Interviewer: The target is bovine allograft inflammatory factor 1: SETRDLQGGKAFGLRKAQQEERINEINQQFLDDPKYSSDEDLPSKLEAFKKKYMEFDLNEDGGIDIMSLKRMMEKLGVPKTHLELKKLIMEVSSGPGETFSYSDFLKMMLGKRSAILKMILMYEEKAREQEKPTGLPAKKAISELP

The starting design is a 73-residue minibinder: SKEELEKLIRELKEDFKKALQEILEEAAKKKKGKKPGDITWDDLDAPDFYFVLFASELYEKLLKRLRRIARRQ

In silico complex, binder last:
């Protein structure tokens, strides 16, 4: 039972790592796609989207289902019926079932409204500049900071 | 400085409001008898619904962050 408990916790961590790895692979596909690769802000956008997408309760395939979307809508104070949630998912899903994927999510966020995201990211950079002490060189490896 | 942060907050709010208004105006064109101010979540097509949902959350988090920084000044 002790071995099984440790393996159970390790198995959960491996699942989360596998989900993130799949998301990173999808991010790389978008970085390599000529349709998107000219966007100089794309790496920053994709990192923000990964973090946001992983806040959802993802199913085993890394998708968002009706119940996950319902919980998010209730959290935001915009409750939706089951039929409304199904319609919202089916209108954007490229795959089978009543789910949408991270790739579907990226296509929505990087579509015709992507200039709005660029504006938000610009202000995020300005906010970060205001937090740094003057006189210190900026580090390129922001991932080393919390 | 606090003055610079307050300017950034005003500019961010104005820019985001303008961007959102554009989305609402496009939705209103598709809805007979509705003005942008009358558009609800049910009036948005799915791509814009998800976009507004997530972009607004990013915007609200950023606004909170800027306000926190400004209070430290």
């Amino acid at each position: 039972s002790e071995t099984r408990d440790l393996q159970g916790g390790k198995a959960f961590g491996l699942r989360k790592a596998q989900q993130e790895e799949r998301i990173n692979e999808i991010n790389q596909q978008f970085l390599d796609d000529p349709k998107y690769s000219s966007d100089e802000d794309l790496p920053s956008k994709l990192e923000a989207f990964k973090k946001k997408y992983m806040e959802f309760d993802l199913n085993e395939d890394g998708g968002i289902d009706i119940m996950s979307l319902k919980r998010m809508m209730e959290k935001l104070g915009v409750p939706k019926t089951h039929l409304e949630l199904k319609k919202l998912i089916m209108e954007v899903s490229s795959g089978p079932g009543e789910t949408f994927s991270y790739s579907d999510f990226l296509k929505m966020m990087l579509g015709k409204r992507s200039a709005i995201l660029k504006m938000i990211l610009m202000y995020e950079e300005k906010a970060r500049e205001q937090e740094k002490p003057t006189g210190l060189p900026a580090k390129k490896a922001i991932s080393e900071l919390p | 400085s606090k003055e610079e942060l307050e300017k950034l907050i005003r500019e961010l709010k104005e820019d985001f409001k303008k961007a959102l208004q554009e989305i609402l105006e496009e939705a209103a064109k598709k809805k007979k008898g509705k003005k942008p101010g009358d558009i609800t979540w049910d009036d948005l097509d799915a791509p814009d619904f998800y976009f507004v949902l997530f972009a607004s959350e990013l915007y609200e988090k950023l606004l909170k962050r800027l306000r926190r920084i400004a209070r430290r000044q």

Where do they meet?

Designer: The binder's second helix sets F49, Y50, F51, L53 and F54 against a hydrophobic surface that includes target F56, M73, L88, F100, M109 and L117. Its first helix follows the target helix bearing I116, M119 and Y123, and salt bridges border the site. Every structure and outcome here is a computed prediction, with no experimental measurement behind it.

Interviewer: What happens in the first step, I23→L/E57→F?

Designer: Predicted affinity decreases sharply. Binder I23 originally rests against target R113, while binder E57 forms a salt bridge with target K52. Phenylalanine cannot keep that charge pairing, which may matter, but the variant has no reliable placement on the target, and neither substitution can be blamed alone. The starting design remains the incumbent, the best so far and the basis of the next step.

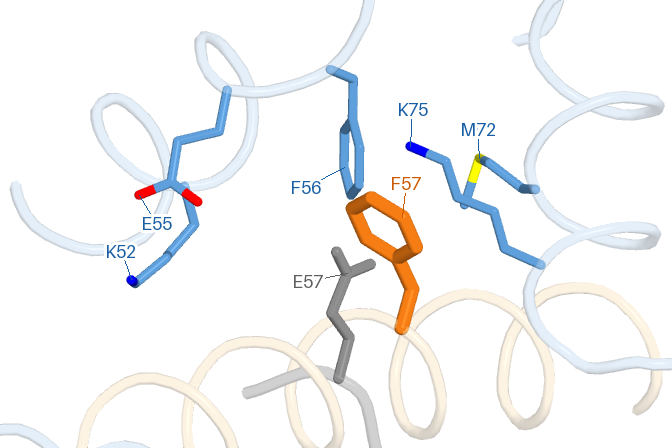
E57→F near target K52, E55 and M72, with the old side chain gray, the new one orange and target residues blue. Each close-up shows one of several predicted models, with close polar atoms joined by dashes; the discussion ignores those that don't recur across predictions.

Interviewer: What about L12→F, in the first helix?

Designer: Predicted binding is essentially unchanged. Leucine touches target Y123, and the larger ring also reaches target M119 and I120. There seems to be room for more bulk, but additional contacts need not bring an advantage. L12 stays.

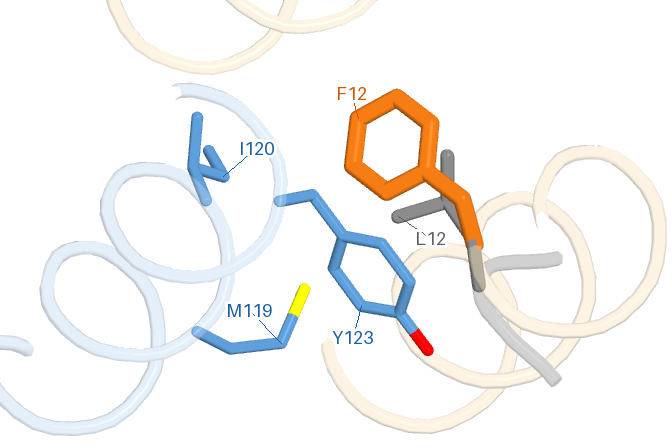
L12→F beside target M119, I120 and Y123.

Interviewer: How does Y50→H/E57→R fare?

Designer: The calculation strongly disfavors it. Binder Y50 normally lies among target L69, L88, V92, F100 and M108, where a smaller, more polar histidine may fit poorly. Arginine would put a positive charge where binder E57 pairs with target K52. Both explanations are inferences, since this variant's position on the target is uncertain.

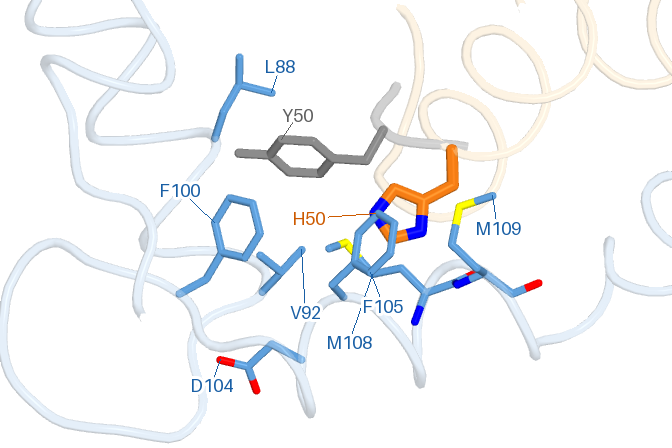
Y50→H, with the variant laid onto the earlier design's pose, among target L88, V92, F100 and M108.

Interviewer: And E22→P?

Designer: It is predicted to bind more weakly. Neither residue makes a lasting contact with the target, but the position lies within the first helix, and proline lacks the backbone hydrogen that helical bonding needs. Distortion there could explain why binder F16 loses target I120.

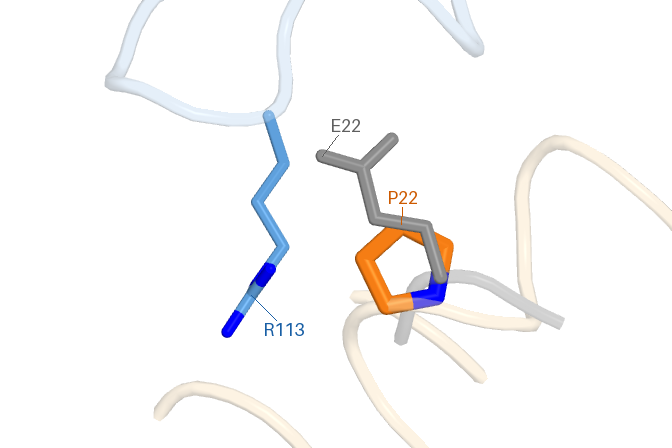
E22→P, shown with target R113.

Interviewer: What does L5→I do?

Designer: Predicted affinity holds about level. Either isomer lies against target Q130, near the start of the binder's first helix. Some contacts appear elsewhere, including binder W41 with target M73 and L76, but the incumbent keeps its place.

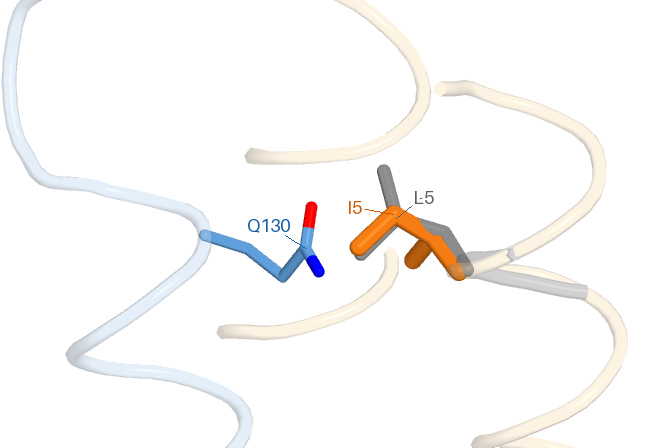
L5→I beside target Q130, with the old binder laid onto the new pose.

Interviewer: What comes of R65→G, in the second helix?

Designer: Predicted binding is much weaker. Arginine forms a salt bridge with target E131, whereas glycine has no persistent partner, and binder F16 also loses target I120. Glycine tends to destabilize helices too, so the cost could reflect both lost charge pairing and a looser backbone.

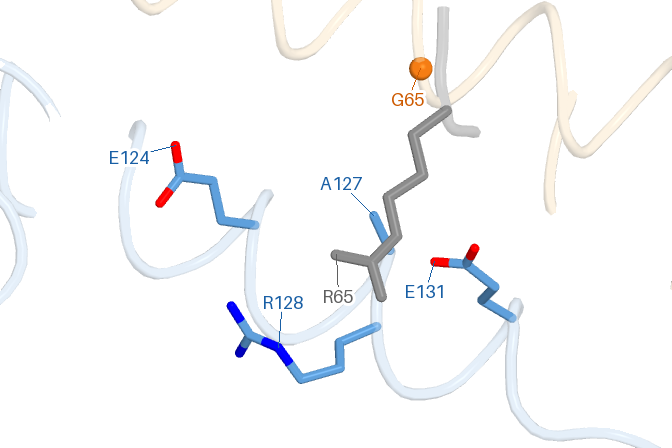
R65→G near target E124, A127, R128 and E131.

Interviewer: How about L53→I?

Designer: This step underperforms in silico. Leucine reaches target M73 and L76, but isoleucine keeps only M73. The two are equal in size and similarly hydrophobic, so shape is the likely issue: isoleucine branches closer to the backbone.

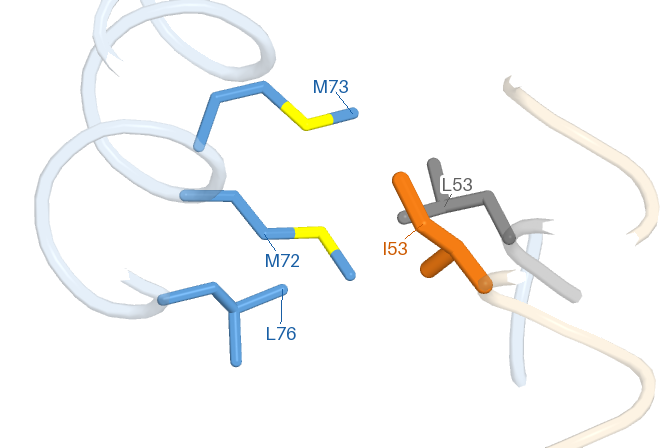
L53→I next to target M72, M73 and L76.

Interviewer: What is the result of Y50→F?

Designer: Predicted affinity increases, and this becomes the incumbent. Removing the hydroxyl gives up hydrogen bonds to the backbone of target L88 and I89. The ring keeps target L88, V92 and F100, and trades L69 and M108 for packing against L85 and I89, while binder F51 picks up target M108. Burying a hydroxyl means stripping away its water, and those hydrogen bonds may not repay that cost in so hydrophobic a pocket.

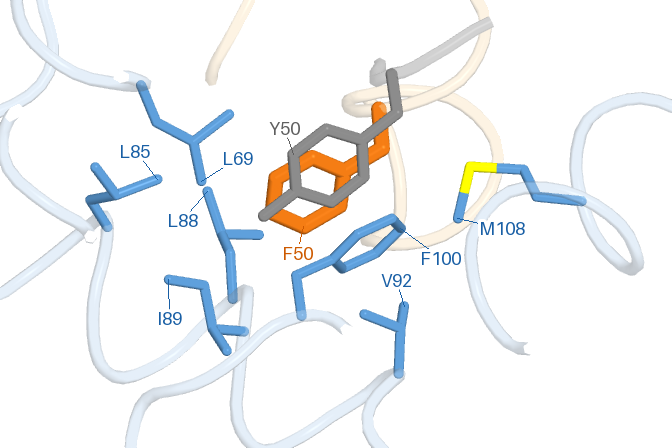
Y50→F among target L85, L88, I89, V92 and F100.

Interviewer: With F50 in place, what does D15→W/F51→Y do?

Designer: The pair is disfavored by the calculation. Tryptophan keeps target M119 but loses the aspartate's packing and hydrogen bond with target Y123. Tyrosine retains the neighbors of binder F51 and adds hydrogen bonds to the backbone of target R113 and I116. The lost Y123 interaction or a buried hydroxyl could be responsible; this step cannot separate them.

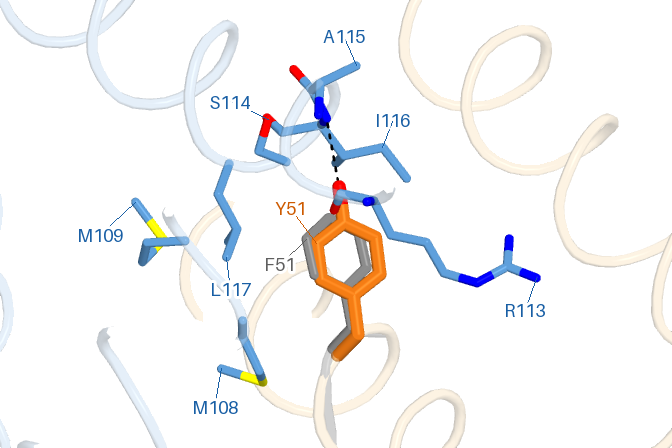
F51→Y beside target M108, R113, I116 and L117.

Interviewer: And A19→F?

Designer: Predicted binding is weaker. Both side chains touch target I116, so the ring finds no new partner. Meanwhile, binder F50 exchanges target L85 for L69, which binder F54 loses. Bulk on the first helix may shift how the second sits.

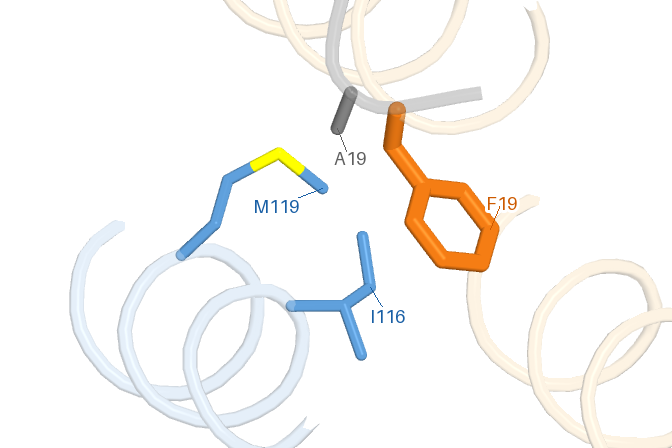
A19→F near target I116 and M119.

Interviewer: What happens with E26→Y/F49→W?

Designer: There is a large decrease in predicted affinity. Binder E26 pairs with target R113, and tyrosine offers no stable contact in exchange. At binder position 49, tryptophan keeps target M73 and L88 but loses V78 and K80. A missing salt bridge and an oversized ring are both plausible causes, though their shares are unknown.

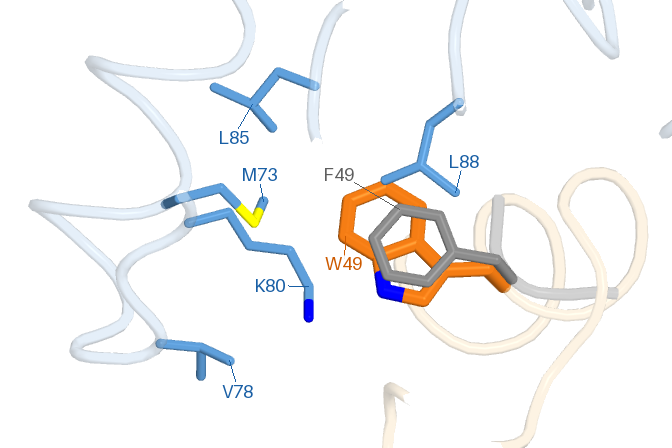
F49→W among target M73, V78, K80 and L88.

Interviewer: How does L12→S compare with the incumbent?

Designer: It underperforms in silico. Serine still touches target Y123, so the contacts alone do not explain the result. A small polar side chain probably covers that ring less well than leucine or phenylalanine, and supports the helix less.

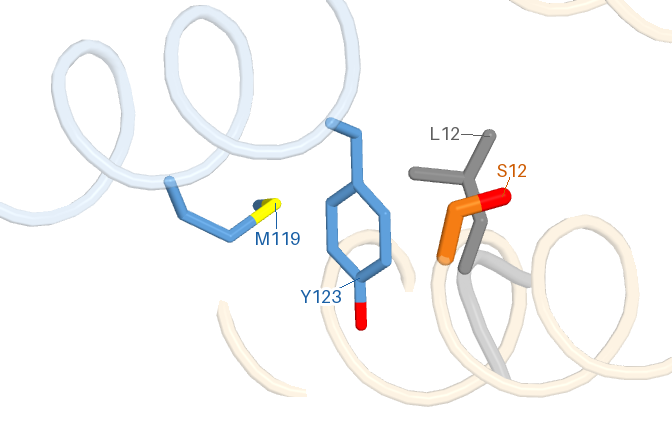
L12→S beside target M119 and Y123.

Interviewer: What about E57→D/L62→V?

Designer: This variant is predicted to bind more tightly, and both substitutions are carried forward with F50. Going into this step, binder E57 touches target M72 and pairs with target K75. The shorter aspartate keeps M72 and pairs with target K52 instead, despite the like charge of target E55 nearby. Valine retains the leucine's contacts with target Y123 and E124 and adds I120, while binder L58 gains target I120 and L121. Shorter side chains may let the helix settle more snugly, but neither substitution can take the credit alone.

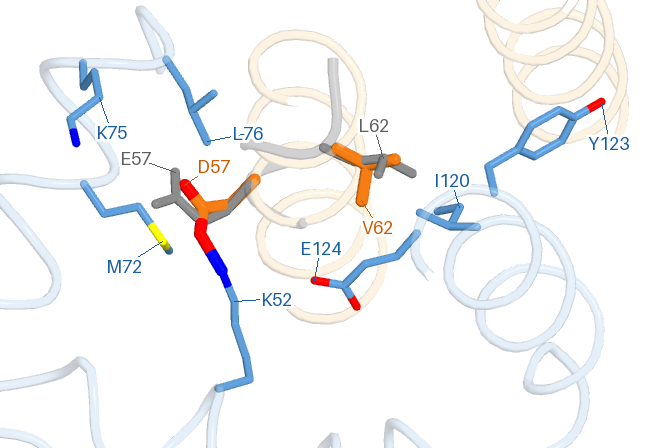
E57→D/L62→V with target K52, M72, K75, I120, Y123 and E124.

Interviewer: From there, what does F50→V do?

Designer: Predicted binding becomes far weaker. In the incumbent, the ring contacts target L85, L88, I89, V92, F100 and M108; valine reaches only M108. Hydrophobic character alone appears insufficient when the side chain is too short to fill the pocket.

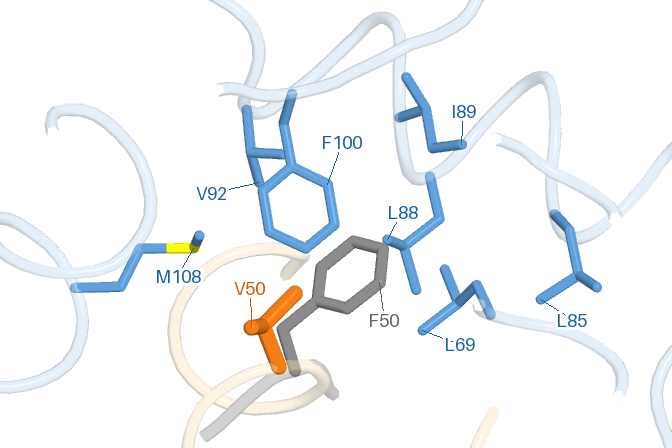
F50→V amid target L85, L88, V92, F100 and M108.

Interviewer: And D15→E/A19→G?

Designer: The calculation disfavors this step. Glutamate keeps the charge and the contact with target M119, but loses the hydrogen bond to target Y123. Glycine only grazes target I116, where alanine sits against it. Binder E11 also loses its backbone hydrogen bond to target Y123. Altered reach at position 15 and helix flexibility at 19 could each contribute.

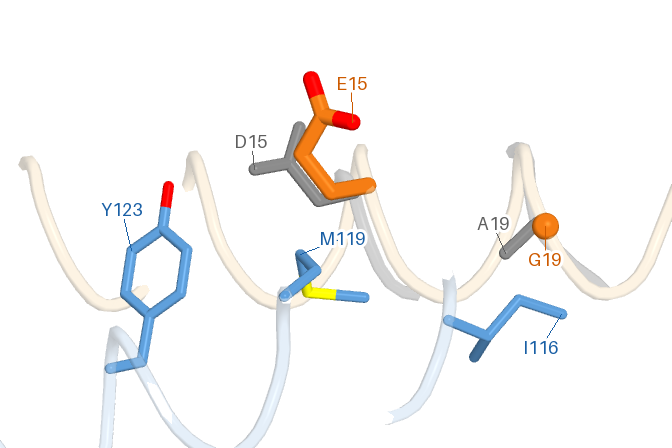
D15→E/A19→G alongside target I116, M119 and Y123.

Interviewer: What is the effect of L12→V?

Designer: Predicted affinity decreases. Valine still meets target Y123, but binder E11 loses its hydrogen bond to that residue, binder L8 loses target K126, and binder L58 loses target L121. Together with serine and phenylalanine, this suggests position 12 needs a hydrophobic side chain of at least leucine's size.

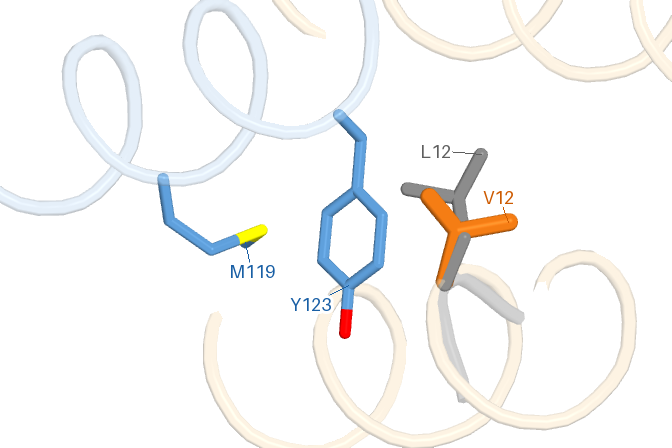
L12→V next to target M119 and Y123.

Interviewer: How does E60→N turn out?

Designer: The calculation has no real preference, so E60 stays. Both residues merely brush target L76. Binder L53 and S56 gain contact with that leucine to no evident benefit, and the charge at this peripheral position seems to matter little.

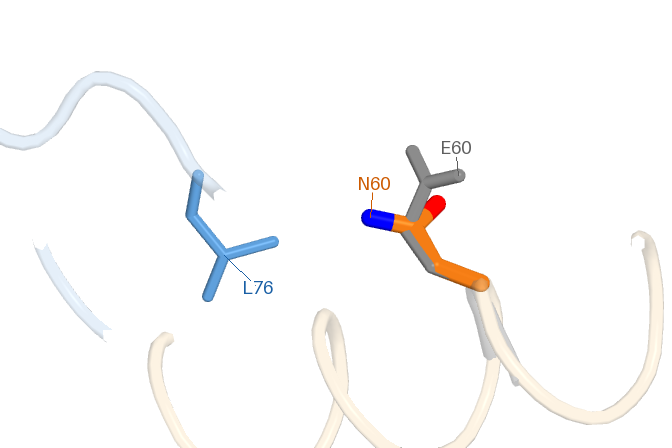
E60→N near target L76.

Interviewer: What about L58→M?

Designer: Predicted binding is about the same, and L58 is retained. Methionine keeps target I120 and L121 and extends to K52 and L117, while binder V62 loses target I120. The gains may be offset by that loss or by the cost of ordering a more flexible chain.

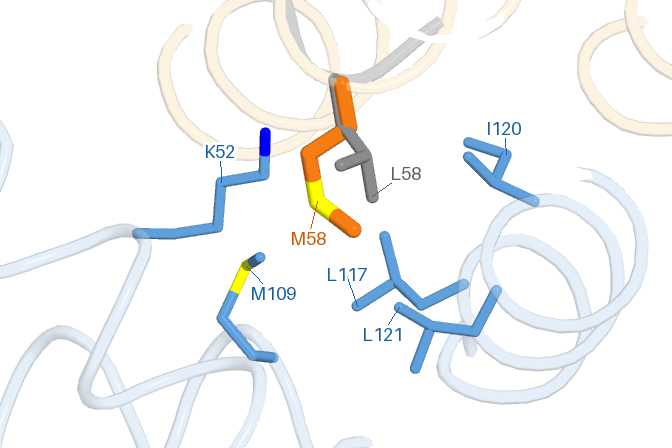
L58→M among target K52, L117, I120 and L121.

Interviewer: And E11→V?

Designer: It is predicted to bind more weakly. Binder E11 lies against target Y123 and makes a backbone hydrogen bond to it, whereas valine scarcely reaches it. Valine has the same backbone atoms, so the bond probably depends on how the side chain helps position the helix and the ring.

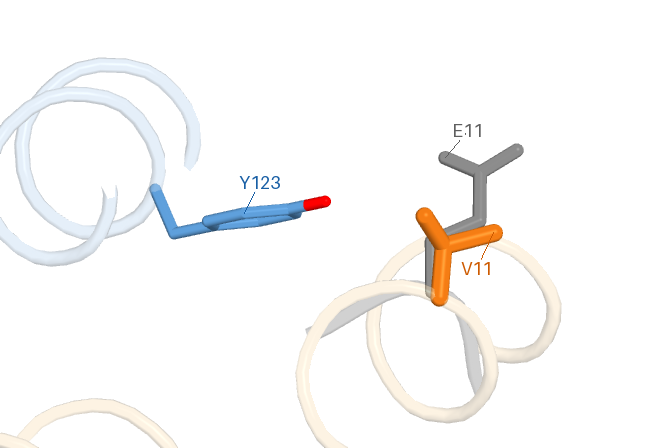
E11→V beside target Y123.

Interviewer: Which design is best overall?

Designer: The one carrying Y50→F/E57→D/L62→V. It has a confidently modelled interface and much stronger predicted binding than the starting design: SKEELEKLIRELKEDFKKALQEILEEAAKKKKGKKPGDITWDDLDAPDFFFVLFASDLYEKVLKRLRRIARRQ

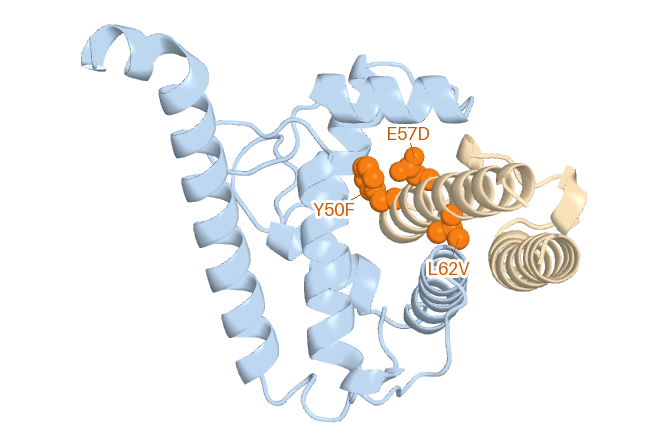
The whole final complex, with the target pale blue, the binder pale orange and side chains that differ from the start as orange spheres.

Interviewer: What does this target want from a binder?

Designer: The predictions favor a hydrophobic face on the second helix, centered on phenylalanine at binder position 50 in the pocket around target L88, V92 and F100. Binder F49, F51 and F54 flank it, although the first two are changed only in pairs and F54 not at all. Leucine is preferred to isoleucine at 53, and leucine or methionine serves at 58. Aspartate at 57 and valine at 62 are favored together.

On the first helix, the predictions favor surrounding target Y123 with binder E11, leucine or phenylalanine at 12, and probably D15, while binder A19 meets target I116. Around the edge, they support keeping binder R65 opposite target E131 and, less certainly, acids at 26 and 57 opposite target R113 and K52. They disfavor underfilling the pocket at 50, shrinking 12, placing a bulky ring at 19, and putting proline or glycine at the helical positions tried. Extra contacts or hydrogen bonds alone do not reliably increase predicted affinity.